Engineer: The target is Glycosyltransferase family protein 64 C3 from Arabidopsis thaliana: DPDPCDATNQREFQKLRSDQITVLINGYSEYRIPLLQTIVASYSSSSIVSSILVLWGNPSTPDQLLDQLYQNLTQYSPGSASISLIQQSSSSLNARFLPRSSVDTRAVLICDDDVEIDQRSLEFAFSVWKSNPDRLVGTFVRSHGFDLQGKEWIYTVHPDKYSIVLTKFMMMKQDYLFEYSCKGGVEMEEMRMIVDQMRNCEDILMNFVAADRLRAGPIMVGAERVRDWGDARNEEVEERVRDVGLSSRRVEHRKRRGNCIREFHRVMGKMPLMYSYGKVVNSVGEQGLCRKAGKLVFCDRD

The starting nanobody, with both chains numbered sequentially, is: QVQLQESGGGLVQPGGSLRLSCAASGFTFSLYEMSWVRQAPGEGREWVSKISGSGGYTFYADSVKGRFTIARDNVKNTLYLLMDSLKSDDTAVYYCARELFLGGDKEGWFDHWGQGTQVTVSS

Predicted starting complex, target first:
Amino acid sequence: DPDPCDATNQREFQKLRSDQITVLINGYSEYRIPLLQTIVASYSSSSIVSSILVLWGNPSTPDQLLDQLYQNLTQYSPGSASISLIQQSSSSLNARFLPRSSVDTRAVLICDDDVEIDQRSLEFAFSVWKSNPDRLVGTFVRSHGFDLQGKEWIYTVHPDKYSIVLTKFMMMKQDYLFEYSCKGGVEMEEMRMIVDQMRNCEDILMNFVAADRLRAGPIMVGAERVRDWGDARNEEVEERVRDVGLSSRRVEHRKRRGNCIREFHRVMGKMPLMYSYGKVVNSVGEQGLCRKAGKLVFCDRD
Amino acid sequence: QVQLQESGGGLVQPGGSLRLSCAASGFTFSLYEMSWVRQAPGEGREWVSKISGSGGYTFYADSVKGRFTIARDNVKNTLYLLMDSLKSDDTAVYYCARELFLGGDKEGWFDHWGQGTQVTVSS
Repeated sequence: DPDPCDATNQREFQKLRSDQITVLINGYSEYRIPLLQTIVASYSSSSIVSSILVLWGNPSTPDQLLDQLYQNLTQYSPGSASISLIQQSSSSLNARFLPRSSVDTRAVLICDDDVEIDQRSLEFAFSVWKSNPDRLVGTFVRSHGFDLQGKEWIYTVHPDKYSIVLTKFMMMKQDYLFEYSCKGGVEMEEMRMIVDQMRNCEDILMNFVAADRLRAGPIMVGAERVRDWGDARNEEVEERVRDVGLSSRRVEHRKRRGNCIREFHRVMGKMPLMYSYGKVVNSVGEQGLCRKAGKLVFCDRD
Repeated sequence: QVQLQESGGGLVQPGGSLRLSCAASGFTFSLYEMSWVRQAPGEGREWVSKISGSGGYTFYADSVKGRFTIARDNVKNTLYLLMDSLKSDDTAVYYCARELFLGGDKEGWFDHWGQGTQVTVSS
């Protein structure tokens, strides 16, 4: 799209497809192409996926390799979803949230090239999103917090509440692409620059945008099966990644994300993130365990 | 093929200085964040320092702040680690690593490594 922020390209919500989603998936590493192909094939087979846009962010990738990747994506993806490979004009993380005229669905799924959830869970997430179209819906969550000793906002994990959905799997109203990329004036421009400077935190900023607009937290949904690079079953390549500097890098990473939260708070002059509680799961009968006739069974079953 | 080759290691006395270099080829060097990672005998790998693709931002582990300086020359495709005030605790194999940019709640992923250069600090 020549001008992603041209408002005349924005479609009315009611004219967008309500029965399907568009998947936006980042790609960068040539090494991850086999996994990317697997994820695209998996999601393309779901009847709720209208199209998949692979957003290729590595500017040094040869055109010949991208042509081969595109052919593989279309050849090995058995579903009816249209598949596009878009070489991004910028290496900025903010570019993943650019509005695109080819997105004709009310919902978009933002996801990464190293995380996949199963089809039933994908479809369940969409069902939850349809009941809550203004909220971010995802399977991976984190929290902001206030460190009383340091008197500052931090990035953390709480066991029983959350405020941030990760781009590993983030379903949202497609309007948020325009909100993130094109609106908010000088404040949003500065915050997008912070993302570029930190080379991180685009997902946190999207959570700020959504929370500020809606005045409500996101929704966590459960998944039945997840494939994630952090899974110990991963091959030799993950072993090379897992071996490196985990304790010190984990601390630096969390500090960087906390710095982003503090900077976004400073620029906006408020903390729009709100806590959500509980996880929506695709099960009616899982209401704890009761003992019946010497067996543990879910309570409230016939 | 992505290639990373470290050099500049050696034996030095406590309080001494060394400069490590890492020659990079096979990719557009200026587009990647680069790190130094070290591994002492019998220990796991420890991240030491990182520098942004442009060189404008640098990050250091607490154990080396104030003593080590990371730098890069994007014309010569070379990464540097200037080590001052060396201590016996700094004895390790030092690796140059290219960080795969992932975004989101992910630590950087090192997709290519050099073979390492030995730094030994002994009296």

Analyst: All structures and binding outcomes here are computed predictions, not measurements.

Engineer: Describe how the variant with W to Y at position 109, in CDR3, binds compared with the start, our first reference.

Analyst: The start has no reliable pose, so W109's contacts are unknown. The variant is predicted to bind about as the reference does. Y109 hydrogen-bonds to target S29 and rests against V241, with no evident gain, so W stays.

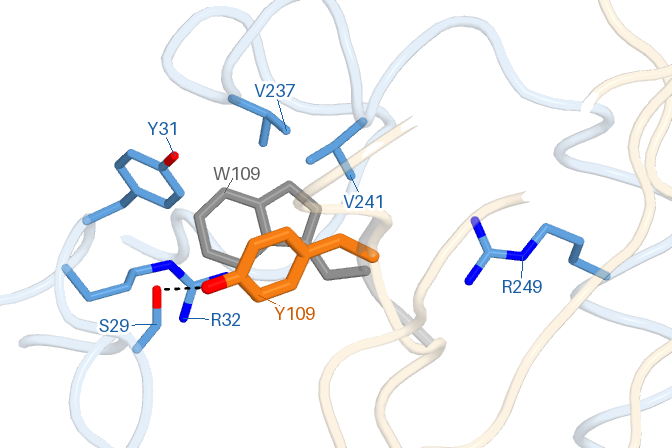
W to Y at position 109 near target S29 and V241, with the old side chain gray, the new one orange and target residues blue. Here and below, any dashes link polar atoms that lie close in one sampled model; a bond that most other predictions lack is treated as absent in the text.

Engineer: What happens to binding with L to M at position 31, in CDR1, where the contacts are also unknown?

Analyst: It likely goes down slightly in the prediction, so L stays. The pose remains uncertain and offers no explanation.

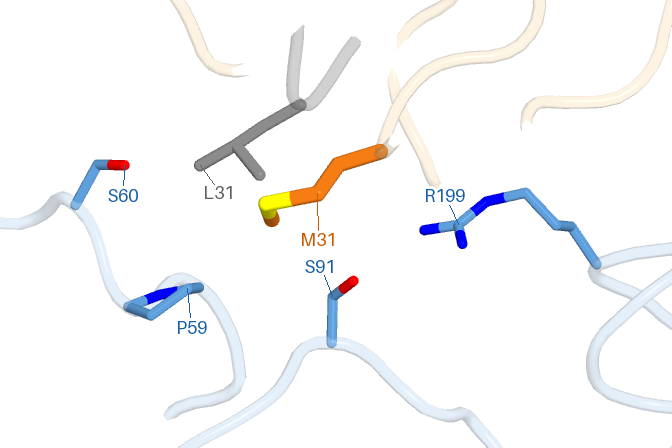
L to M at position 31, with target P59, S60, S91 and R199.

Engineer: Following L to D at that same position, how does the binder compare with the reference?

Analyst: It is predicted to bind far better and becomes the reference. A credible pose appears, with D31's backbone hydrogen-bonded to target R199. An acid may suit that arginine's surroundings better than nonpolar L or M, though a backbone bond alone hardly explains so large a gain.

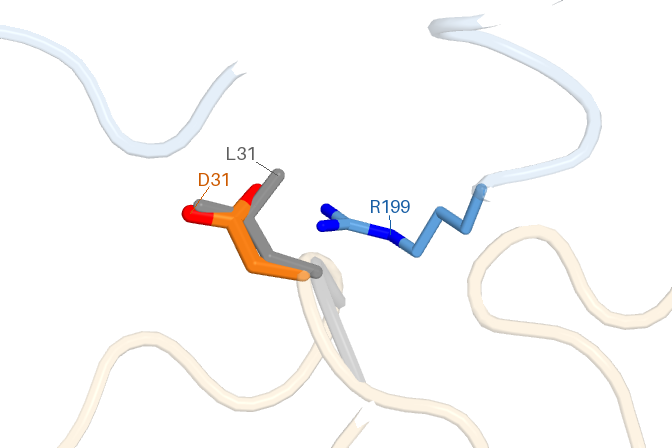
L to D at position 31 beside target R199, with the old binder overlaid on the new pose.

Engineer: In CDR3, G104's backbone hydrogen-bonds to target N200, E202 and R257. Verdict on G to N at position 104?

Analyst: Strongly detrimental, by prediction, so G stays. The binder can no longer be placed reliably. This spot probably needs glycine's small size or backbone freedom.

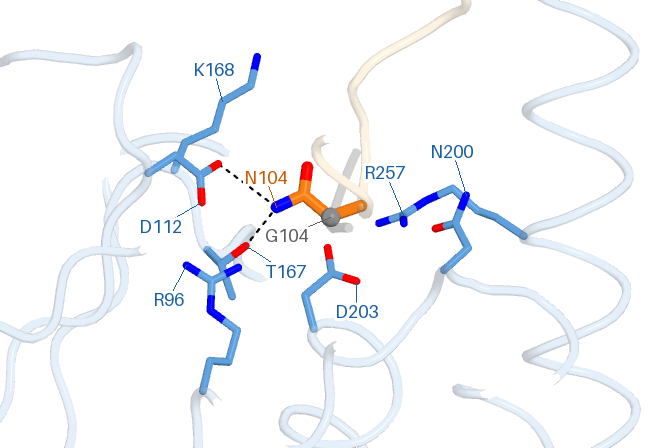
G to N at position 104, with target N200, D203 and R257.

Engineer: Nearby, binder K106 forms salt bridges with target D112 and D114, touches K168, sits close to positive R32 and bonds to H253 through its backbone. True or false: K to S at position 106 would favor binding.

Analyst: False; it is expected to disfavor binding greatly, and K stays. Again no dependable pose emerges. Serine is short and neutral, so losing those salt bridges is the likely cost.

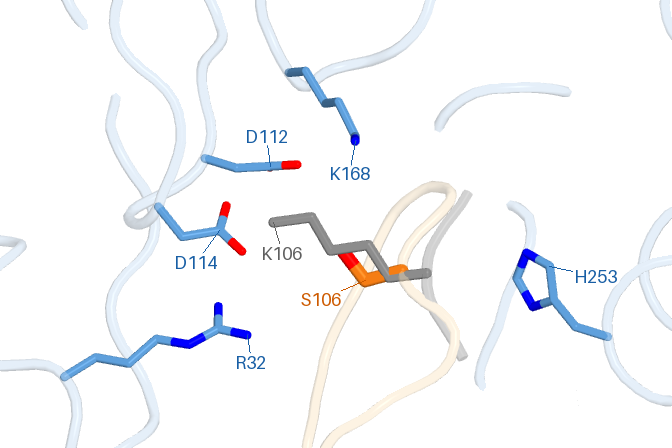
K to S at position 106, with target R32, D112, D114, K168 and H253.

Engineer: In CDR2, F59 lies against target E252 and K255. Describe how the variant with F to H at position 59 binds.

Analyst: It is modelled to bind more weakly than the reference, so F stays. H59 keeps only E252, and the pose shifts. A smaller, more polar ring may cover this helix less well.

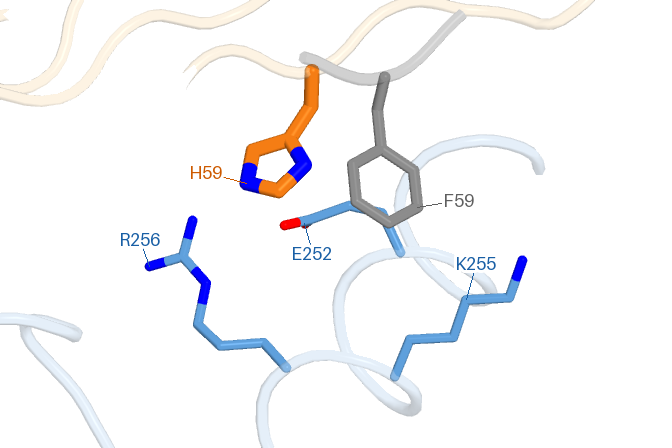
F to H at position 59, with target E252, K255 and R256.

Engineer: E33, in CDR1, has a salt bridge to target R256. What happens to binding with E to F at position 33?

Analyst: Predicted binding goes up, making this the reference. F33 nestles against target M198, R199 and R256, while framework R45 and W47 gain backbone hydrogen bonds. Covering the methionine and the arginines' long side chains seems worth more than the salt bridge.

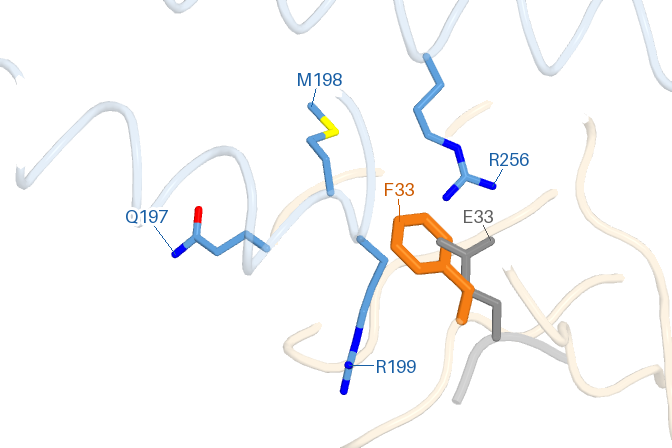
E to F at position 33, with target Q197, M198, R199 and R256.

Engineer: Following F to Q at position 33, replacing that ring against M198, R199 and R256, how does the binder compare?

Analyst: It is predicted to bind far worse than the reference, so F stays. Q33 touches target R199 and hydrogen-bonds to R256 and M198's backbone, while binder E99 loses its salt bridge to R256. As with glutamate, polar bonds apparently cannot replace aromatic packing.

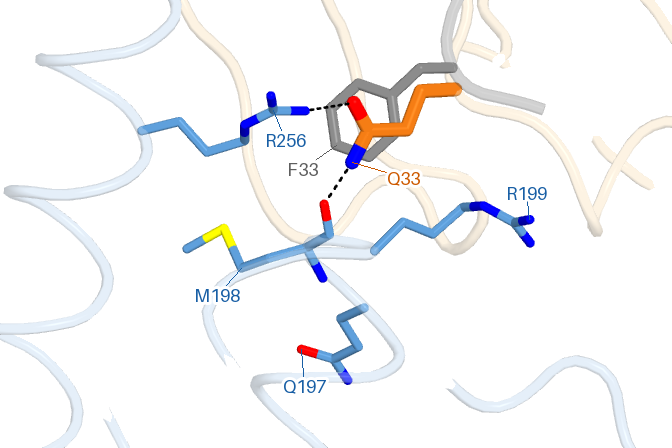
F to Q at position 33, with target Q197, M198, R199 and R256.

Engineer: L102, in CDR3, only grazes target R32. Verdict on L to E at position 102?

Analyst: Beneficial, as computed, and it joins the reference. E102 forms salt bridges with target R32 and R240 and leans on Y28. Those attractions plausibly outweigh having the target's negative D113 nearby.

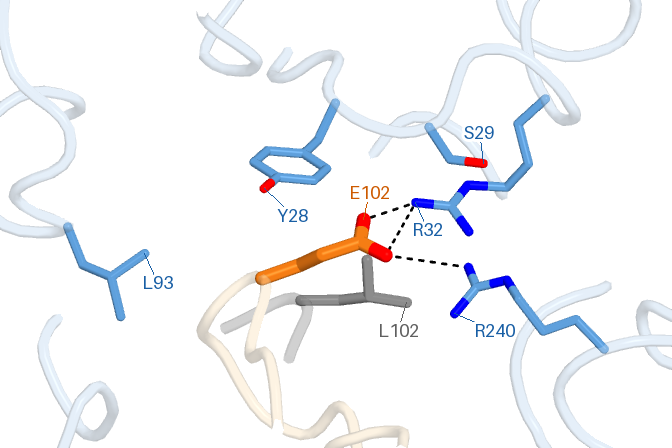
L to E at position 102, with target Y28, R32 and R240.

Engineer: Binder F59 now rests on target M198 and R256. True or false: F to W at position 59 would favor binding.

Analyst: False; it is predicted to disfavor binding, so F remains. W59 keeps both contacts, adds target E252 and hydrogen-bonds to N259, but binder Y57 loses its hold on target Q197 and E263. The larger ring may unsettle its neighbor.

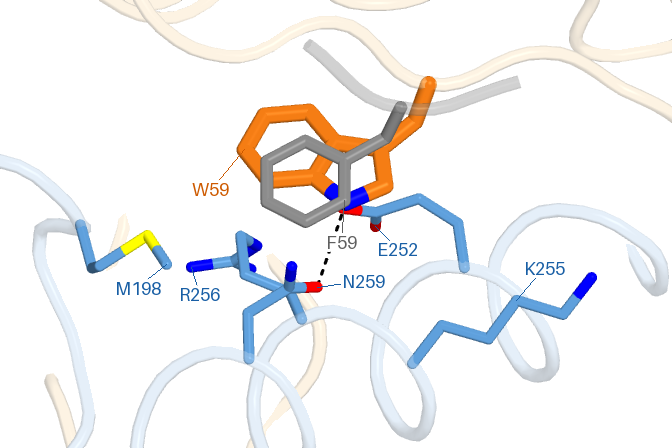
F to W at position 59, with target M198, E252, R256 and N259.

Engineer: K50, in CDR2, forms a salt bridge with target E252 but sits near positive R256. Describe how the variant with K to D at position 50 binds.

Analyst: It is expected to bind more tightly than the reference, and replaces it. D50 pairs with target R256, as does binder E99 again. That arginine seems to matter more than the new repulsion from E252. The gain comes despite losses elsewhere, including the links from binder D31 to target R199 and from binder E102 to target R240.

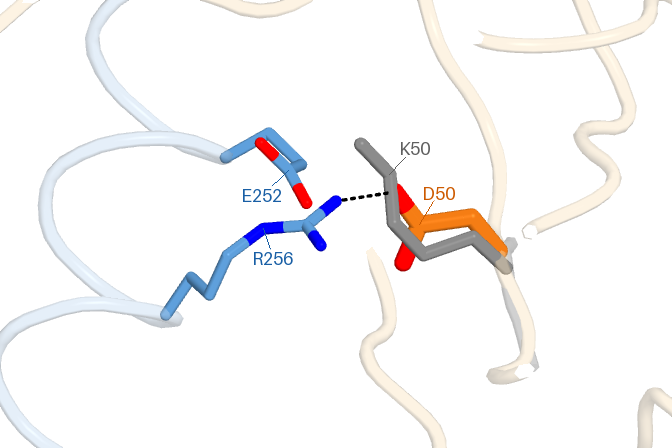
K to D at position 50, with target E252 and R256.

Engineer: In CDR3, D105 forms salt bridges with target R142 and R257, hydrogen-bonds to Y155 and H253, and touches L166. Following D to E at position 105, how does the binder compare?

Analyst: It binds worse in the prediction, so D stays. E105 retains R142, Y155 and L166, but merely touches R257 and bonds to H253 through its own backbone. The extra carbon probably keeps the charge from serving both arginines.

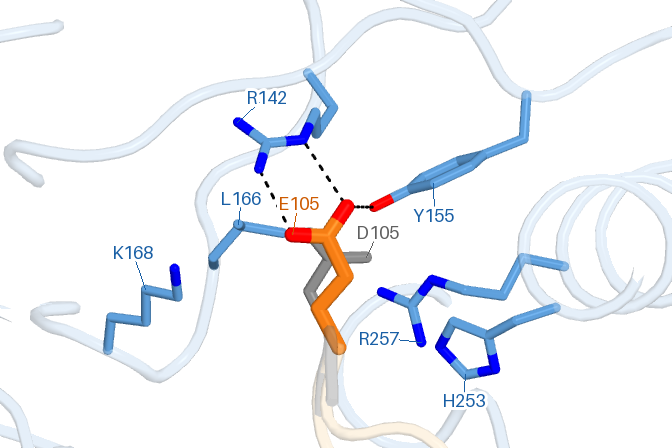
D to E at position 105, with target R142, Y155, H253 and R257.

Engineer: Y57, in CDR2, contacts target Q197, M198 and E263, hydrogen-bonding to that glutamate. Verdict on Y to L at position 57?

Analyst: Detrimental to predicted binding, so Y stays. L57 keeps Q197 and M198 but loses E263, presumably for want of tyrosine's reach and hydroxyl.

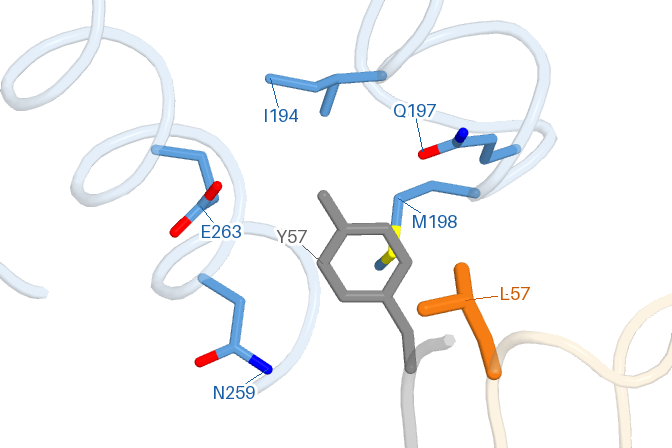
Y to L at position 57, with target Q197, M198 and E263.

Engineer: L100, in CDR3, just brushes target Y28. True or false: L to V at position 100 would favor binding.

Analyst: False; computed binding is essentially unaffected, and L stays. V100 sits against Y28 while other contacts come and go, suggesting that either nonpolar side chain serves.

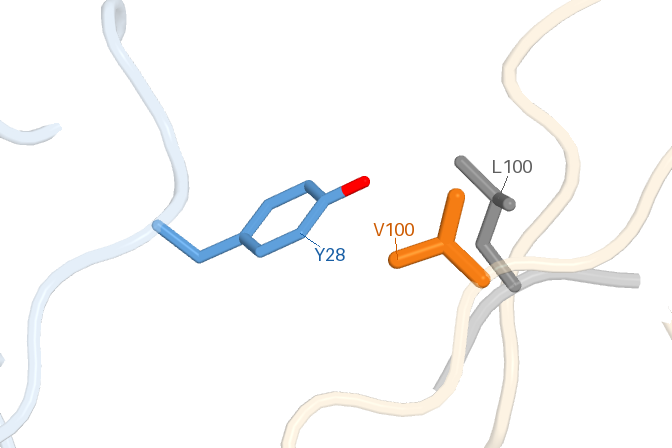
L to V at position 100, with target Y28.

Engineer: Which design ranks highest overall?

Analyst: The one carrying D31, F33, D50 and E102, predicted to bind far better than the start: QVQLQESGGGLVQPGGSLRLSCAASGFTFSDYFMSWVRQAPGEGREWVSDISGSGGYTFYADSVKGRFTIARDNVKNTLYLLMDSLKSDDTAVYYCARELFEGGDKEGWFDHWGQGTQVTVSS

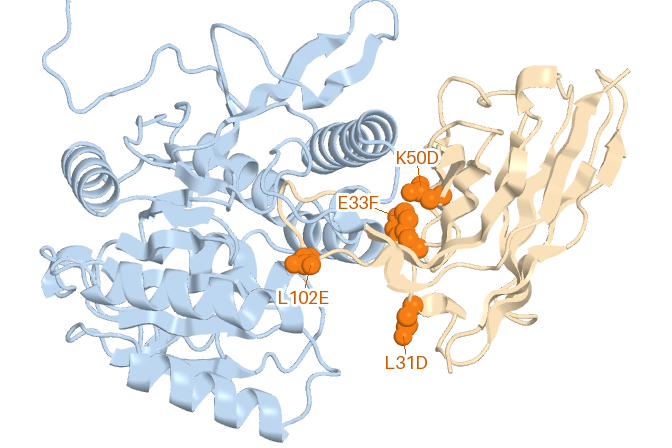
The whole final complex, with the target pale blue, the binder pale orange and side chains that differ from the start as orange spheres.

Engineer: What does this target want from a binder?

Analyst: The predictions favor acids facing its arginines: binder D50 and E99 at R256, E102 at R32, and the short D105 at R142 and R257. They also favor glycine at binder position 104, and lysine at 106 facing target D113 and D114. Aspartate is preferred at binder position 31, though the final contacts don't explain why.

Around target M198 they favor aromatic rings, namely binder F33, Y57 and F59. Binder W47, F101, F110 and W113 add packing elsewhere, though no variant tests them.

They argue against E or Q at binder position 33, H or W at 59, leucine at 57, asparagine at 104, a longer acid at 105 and removing the charge at 106.